# Substitutions in a minibinder against pyrroloquinoline quinone synthesis protein D

The starting design was an 82-residue minibinder set against an exposed strand of pyrroloquinoline quinone synthesis protein D from Rhodobacterales. Every structure and binding outcome here came from prediction, not measurement.

Target sequence: MSRLELSPESVPQLARHARLRFDQSRQHWVLLVPERVMTPDEICVEILQACDGQETVAGLTALFERKYVAEPGVIAREVLALLQDLADRGYLIDREAA

Starting design: MIEYSDKDPRVQDLVDRVKRYYREEAGLEVKEILQILDFGKGNWRVTLIVQDAKDGSAPLQKRTFHFFPLSNEDLSKKYKKQ

A model of the two together, with the target as the first chain:
Amino acid sequence: MSRLELSPESVPQLARHARLRFDQSRQHWVLLVPERVMTPDEICVEILQACDGQETVAGLTALFERKYVAEPGVIAREVLALLQDLADRGYLIDREAA
Amino acid sequence: MIEYSDKDPRVQDLVDRVKRYYREEAGLEVKEILQILDFGKGNWRVTLIVQDAKDGSAPLQKRTFHFFPLSNEDLSKKYKKQ
Repeated sequence: MSRLELSPESVPQLARHARLRFDQSRQHWVLLVPERVMTPDEICVEILQACDGQETVAGLTALFERKYVAEPGVIAREVLALLQDLADRGYLIDREAA
Repeated sequence: MIEYSDKDPRVQDLVDRVKRYYREEAGLEVKEILQILDFGKGNWRVTLIVQDAKDGSAPLQKRTFHFFPLSNEDLSKKYKKQ
């Protein structure tokens, strides 16, 4: 299967077999995938909650640039890097891929 | 790396999470926990035996379940809220 390569124009969404879920007993979020549980940090949770299949990577980046202060380009690079890593693992799709 | 018995009270919550995962997400009953390994920093590996929860004569299967953090350290270290 070809690598899904994300760009600022991609519209990311968690794949059907990847679920962001709040763990009531531990009071934090987890990302459930087949036979794995990942524990995202707070910023990763916020990014994943915003990946609803309706916002481009560029749009997500702009949202976080309004919310957080960082050196120029850091947020854009790191948002794309996180999402690309999840896409490489098969946990993310691009709604606009054809 | 630390190995735990599945009877150790320190891992019961982890064992419960694995059992819930297989029942709720895969339709499998955990029949036996073979090994629990703690690699530190939130990384665990659980080796176990499962069976189709709806068929008590189904074949037993060996599976491995992982816990690990999902983080981008640069994101977490470099951002400040406005």

The binder's fourth strand paired with the backbone of target E35, V37 and T39. Its first helix faced a charged patch including target R19, R21, D23 and R26, while its second helix and tail ran past target I43, Y68 and V69. This design was the first baseline, the running best from which each mutant was made and against which it was judged. Below, residues belong to the binder unless marked as the target's.

## 1. F65K + K81W

F65K + K81W scored below the baseline and was dropped. F65, on the fourth strand, had rested against target E35, R36 and V37, and K81, in the tail, against target Y68. The mutant could not be placed reliably, so its contacts could not show which substitution mattered.

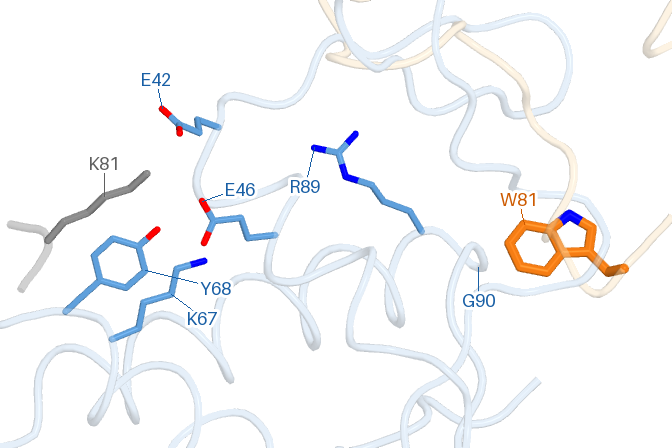
K81W laid onto the earlier design's pose, with the old side chain gray, the new one orange and target residues, including K67 and Y68, blue. Throughout, dashed lines are the polar contacts of just the one model drawn; the text counts only contacts that most of the models share.

## 2. R17F

R17F was predicted to strengthen binding greatly and became the baseline. In the first helix, R17 had formed a salt bridge with target D23 but sat beside the positive target R26. Phenylalanine lay against target D23 and V37. Removing the repulsion and covering a hydrophobic valine probably outweighed the loss of that bridge and of another between D13 and target R26.

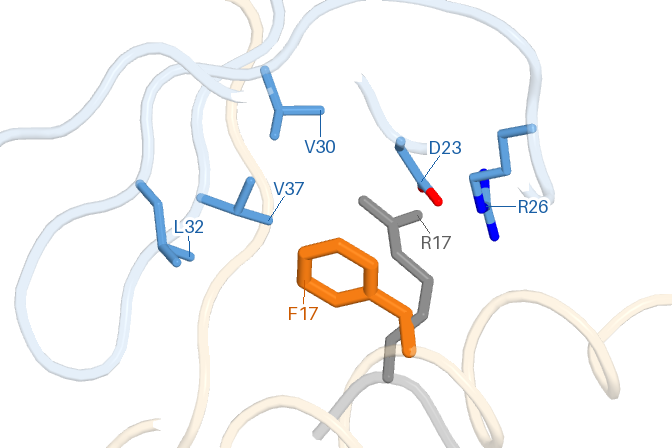
R17F among target D23, R26, V30, L32 and V37.

## 3. E25M + F67I

E25M + F67I was expected to hurt and was set aside. In the first helix, methionine kept E25's contact with target L32 but lost its salt bridges to target R19 and R21. On the fourth strand, isoleucine only grazed target V37, where F67 had rested. The missing bridges were a plausible cause, though neither substitution was tested alone.

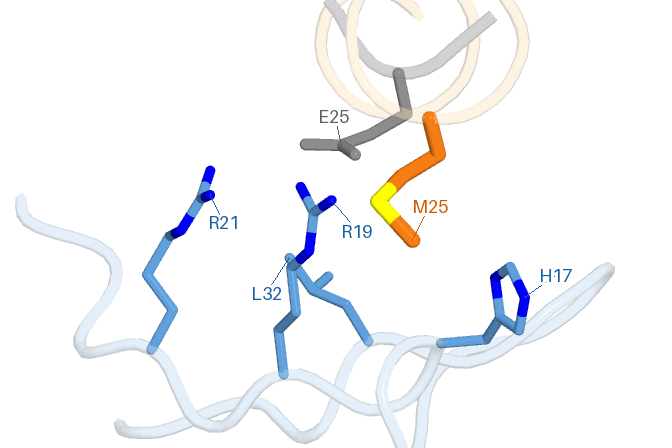
E25M beside target H17, R19, R21 and L32.

## 4. Y21F

Y21F scored far below the baseline, so tyrosine stayed. This first-helix residue had touched target L32 and E35 and hydrogen-bonded to the latter's backbone. Phenylalanine lacks only the hydroxyl, which suggested that this bond was an anchor, although the mutant gave no dependable pose to inspect.

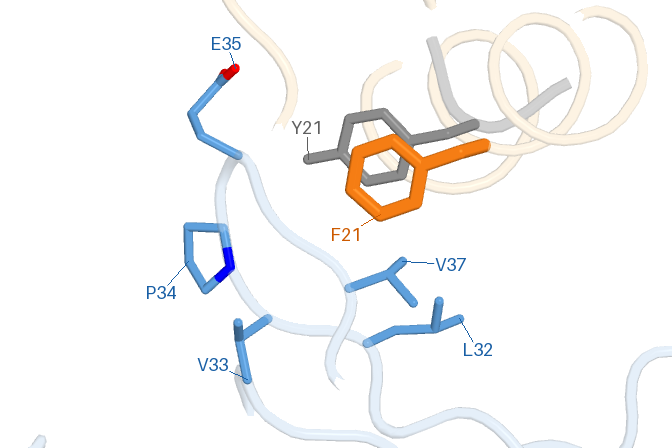
Y21F with target L32, V33, P34, E35 and V37.

## 5. F67A + S76E

F67A + S76E scored above the baseline, and both substitutions were carried forward. Alanine gave up most of F67's contact with target V37. In the second helix, glutamate reached target D41 and I43, which serine had scarcely met, but brought its negative charge near the aspartate. These mixed changes did not clearly explain the gain, and neither substitution could be credited alone.

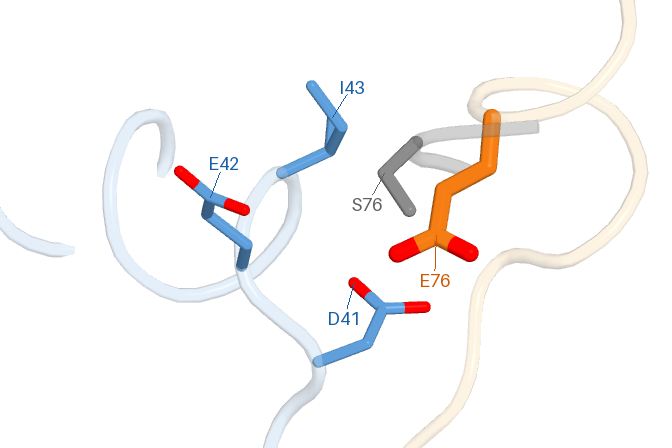
S76E next to target D41, E42 and I43.

## 6. E25R + L70R

E25R + L70R was predicted to weaken binding sharply and was discarded. E25 had bridged target R19 and R21. L70, on the fourth strand, had paired with the backbone of target T39 and D41 and touched target P40 and L86. The binder shifted, and neither new arginine held a contact. Charge repulsion at position 25 and lost hydrophobic packing at 70 could both have contributed.

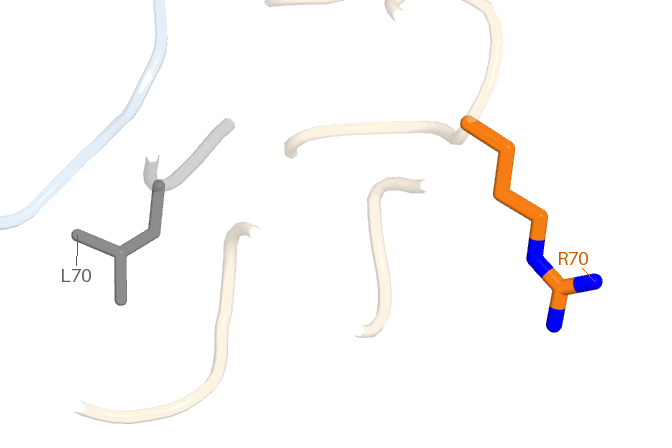
L70R with the old binder laid onto the new pose and no target residue near enough to draw.

## 7. F68E

F68E scored far above the baseline and replaced it. On the fourth strand, F68 had leaned against target R36 and M38. Glutamate kept the methionine contact and the backbone bonds to target V37 and T39, while adding salt bridges to target R36 and R89. An acid apparently suited this positive patch much better than an aromatic ring.

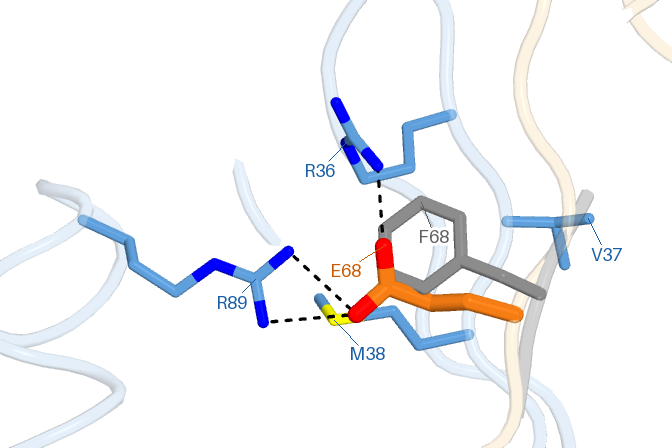
F68E with target R36, V37, M38 and R89.

## 8. Q82M

Q82M scored about level with the baseline and was not kept. At the binder's C-terminus, methionine retained the backbone pairing with target K67 and added contact with target R66, but lost glutamine's hydrogen bond to the backbone of target Y68. The gain and loss may have cancelled.

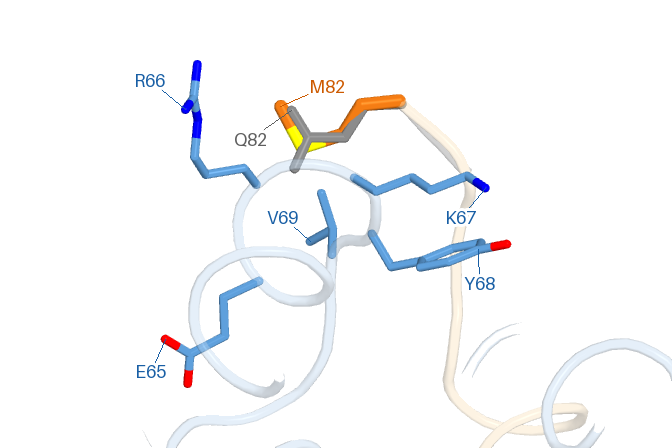
Q82M alongside target E65 through V69.

## 9. Y79G

Y79G made little difference to predicted binding, and the baseline stood. The tail tyrosine had nestled among target I43, Y68 and I75, whereas glycine made no lasting contact. The contacts did not explain why losing the whole ring cost so little.

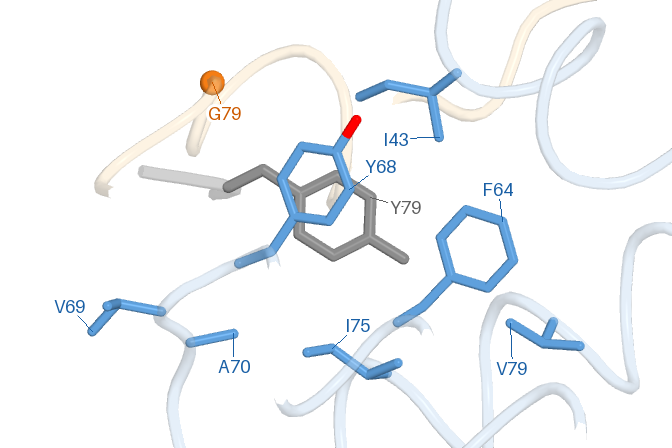
Y79G with target residues including I43, Y68 and I75.

## 10. R63F

R63F was expected to hurt, so arginine remained on the fourth strand. The ring still touched target E35 but could not replace the salt bridge, and Y22 in the first helix also lost its hydrogen bond and packing with that glutamate. Target E35 seemed to need its polar partners.

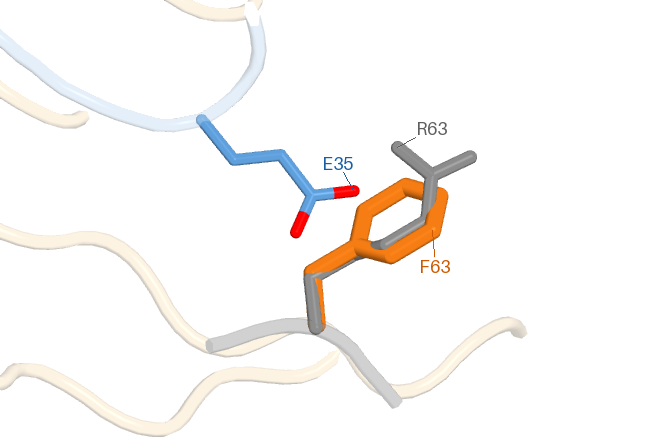
R63F beside target E35.

## 11. R63I + K81Y

R63I + K81Y scored far below the baseline and was dropped. Isoleucine hardly reached target E35, so the salt bridge went, along with Y22's hydrogen bond and the packing of Y21 and Y22 there. In the tail, tyrosine kept K81's contact with target Y68 and added target K67. The disruption resembled that of R63F, but a cost from K81Y could not be excluded.

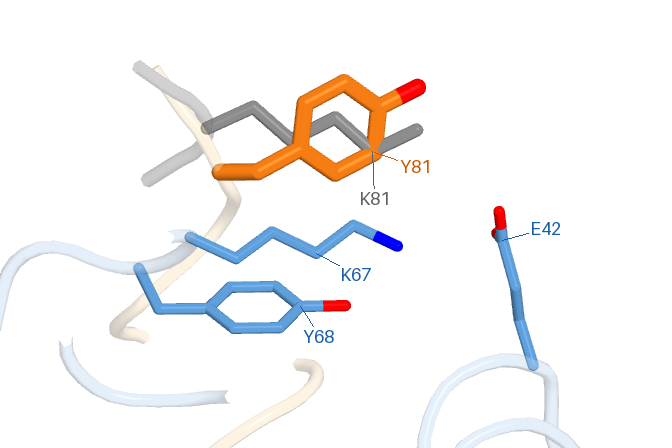
K81Y near target E42, K67 and Y68.

## 12. F65H

Much weaker binding was predicted for F65H, which was rejected. Phenylalanine had spanned target E35, R36 and V37, while histidine met only the valine. Y21 and Y22 again lost packing against target E35, and Y22 its hydrogen bond. The larger, less polar ring probably helped hold this cluster together.

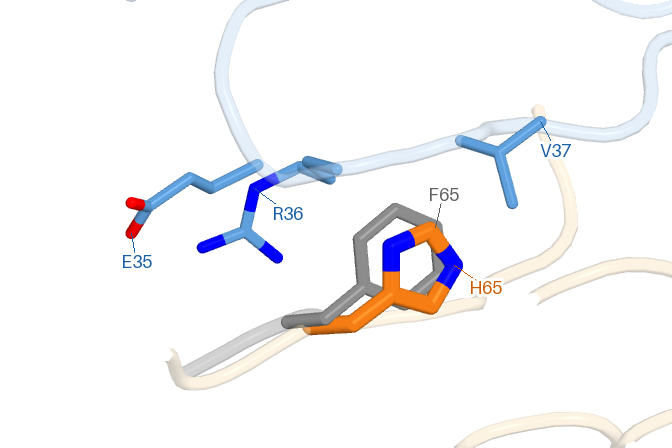
F65H against target E35, R36 and V37.

## 13. K78L

K78L was expected neither to help nor to hurt, and lysine stayed. In the second helix, K78 had touched target V74, near the like charge of target R77. Leucine instead met target I43, Y68, A70 and I75, but L75 lost target I43, and the backbone bond to target V69 passed from K80 to Y79. The packing seemed to have been redistributed without net benefit.

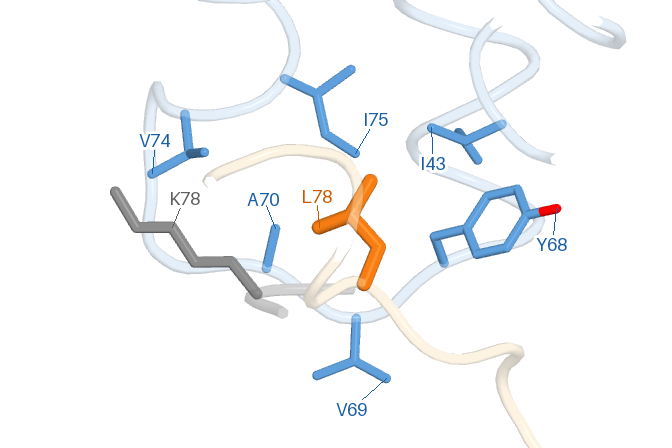
K78L with target I43, Y68, V69, A70, V74 and I75.

## 14. K80N

K80N left predicted binding essentially unchanged and was not adopted. Both residues joined the tail to target V69 through a bond between backbones, which probably explained why the side chain mattered little.

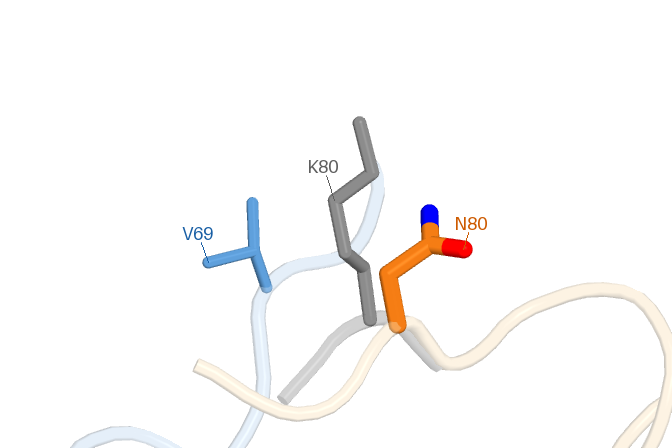
K80N next to target V69.

## 15. R45E + H66F

R45E + H66F roughly tied with the baseline, which was retained. Position 45, on the third strand, had no persistent target contact with either charge. On the fourth strand, phenylalanine reproduced H66's backbone bonds to target E35 and V37 and its contact with target R36, so either ring appeared adequate.

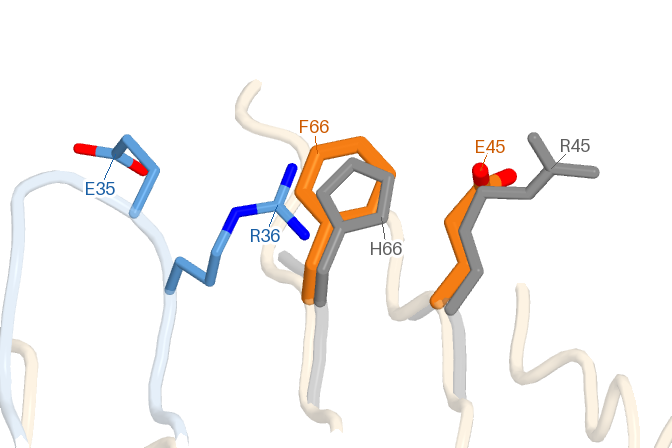
H66F and R45E, shown with target E35 and R36.

## 16. D13Q

D13Q scored below the baseline and was set aside. The salt bridge from first-helix D13 to target R26, lost on making R17F, was present again in this baseline. Neutral glutamine made no stable contact, and F17 also lost touch with target R26. Losing the charge pair was the likely cost, although other contacts shifted too.

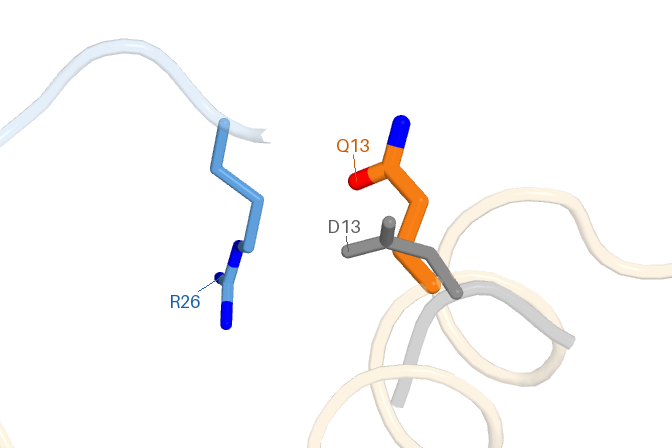
D13Q near target R26.

## 17. Y79L

Y79L scored on a par with the baseline and was not carried forward. Leucine met target I43, Y68 and I75, as tyrosine had. Since glycine was also tolerated, this tail side chain probably contributed little overall.

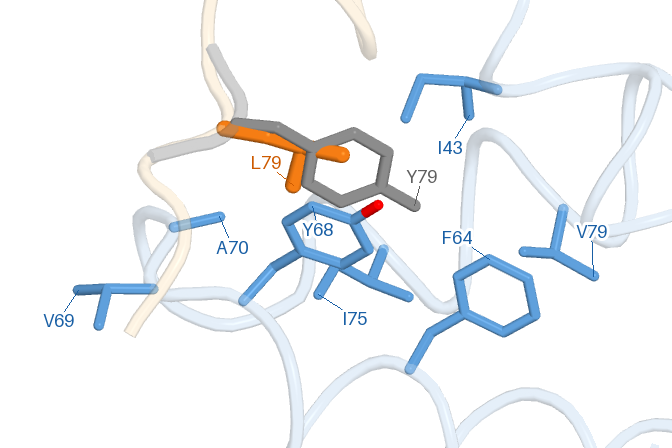
Y79L among target residues including I43, Y68 and I75.

## The best design and what the predictions favored

The best design was mutant 7, which carried R17F + F67A + F68E + S76E and scored far above the start, with a confidently predicted interface.

Final design: MIEYSDKDPRVQDLVDFVKRYYREEAGLEVKEILQILDFGKGNWRVTLIVQDAKDGSAPLQKRTFHAEPLSNEDLEKKYKKQ

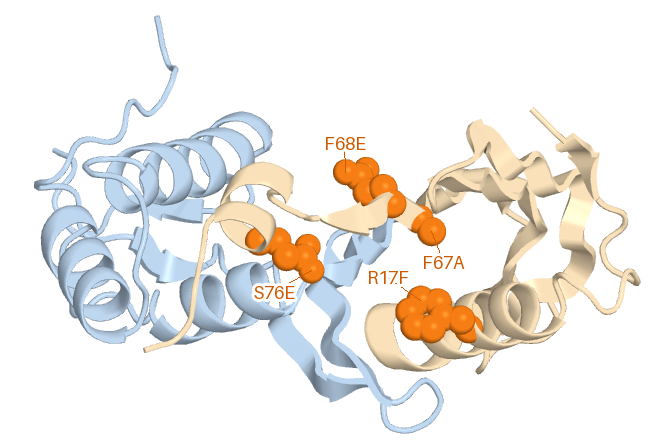
The whole final complex, with the target pale blue, the binder pale orange and side chains that differ from the start as orange spheres.

The predictions favored a binder that paired its fourth strand with the target's strand and met the nearby arginines with acids: E68 for target R36 and R89, D13 for target R26, and probably E25 for target R19 and R21. At position 17, beside target R26 and V37, they strongly preferred phenylalanine to arginine.

Around target E35, they favored the hydroxyl-bearing ring of Y21, the nonpolar ring of F65 and the positive charge of R63. Even close replacements at positions 21 and 65 were predicted to be very costly. Alanine at 67 and glutamate at 76 were supported only as a pair, and leucine at 70 was never varied alone. Positions 78, 79, 80 and 82 tolerated the substitutions tried, as did 45 and 66 together.

On these predictions, the things to avoid were placing positive charge beside the target's arginines, neutralizing the acids that faced them, and disturbing the cluster around target E35.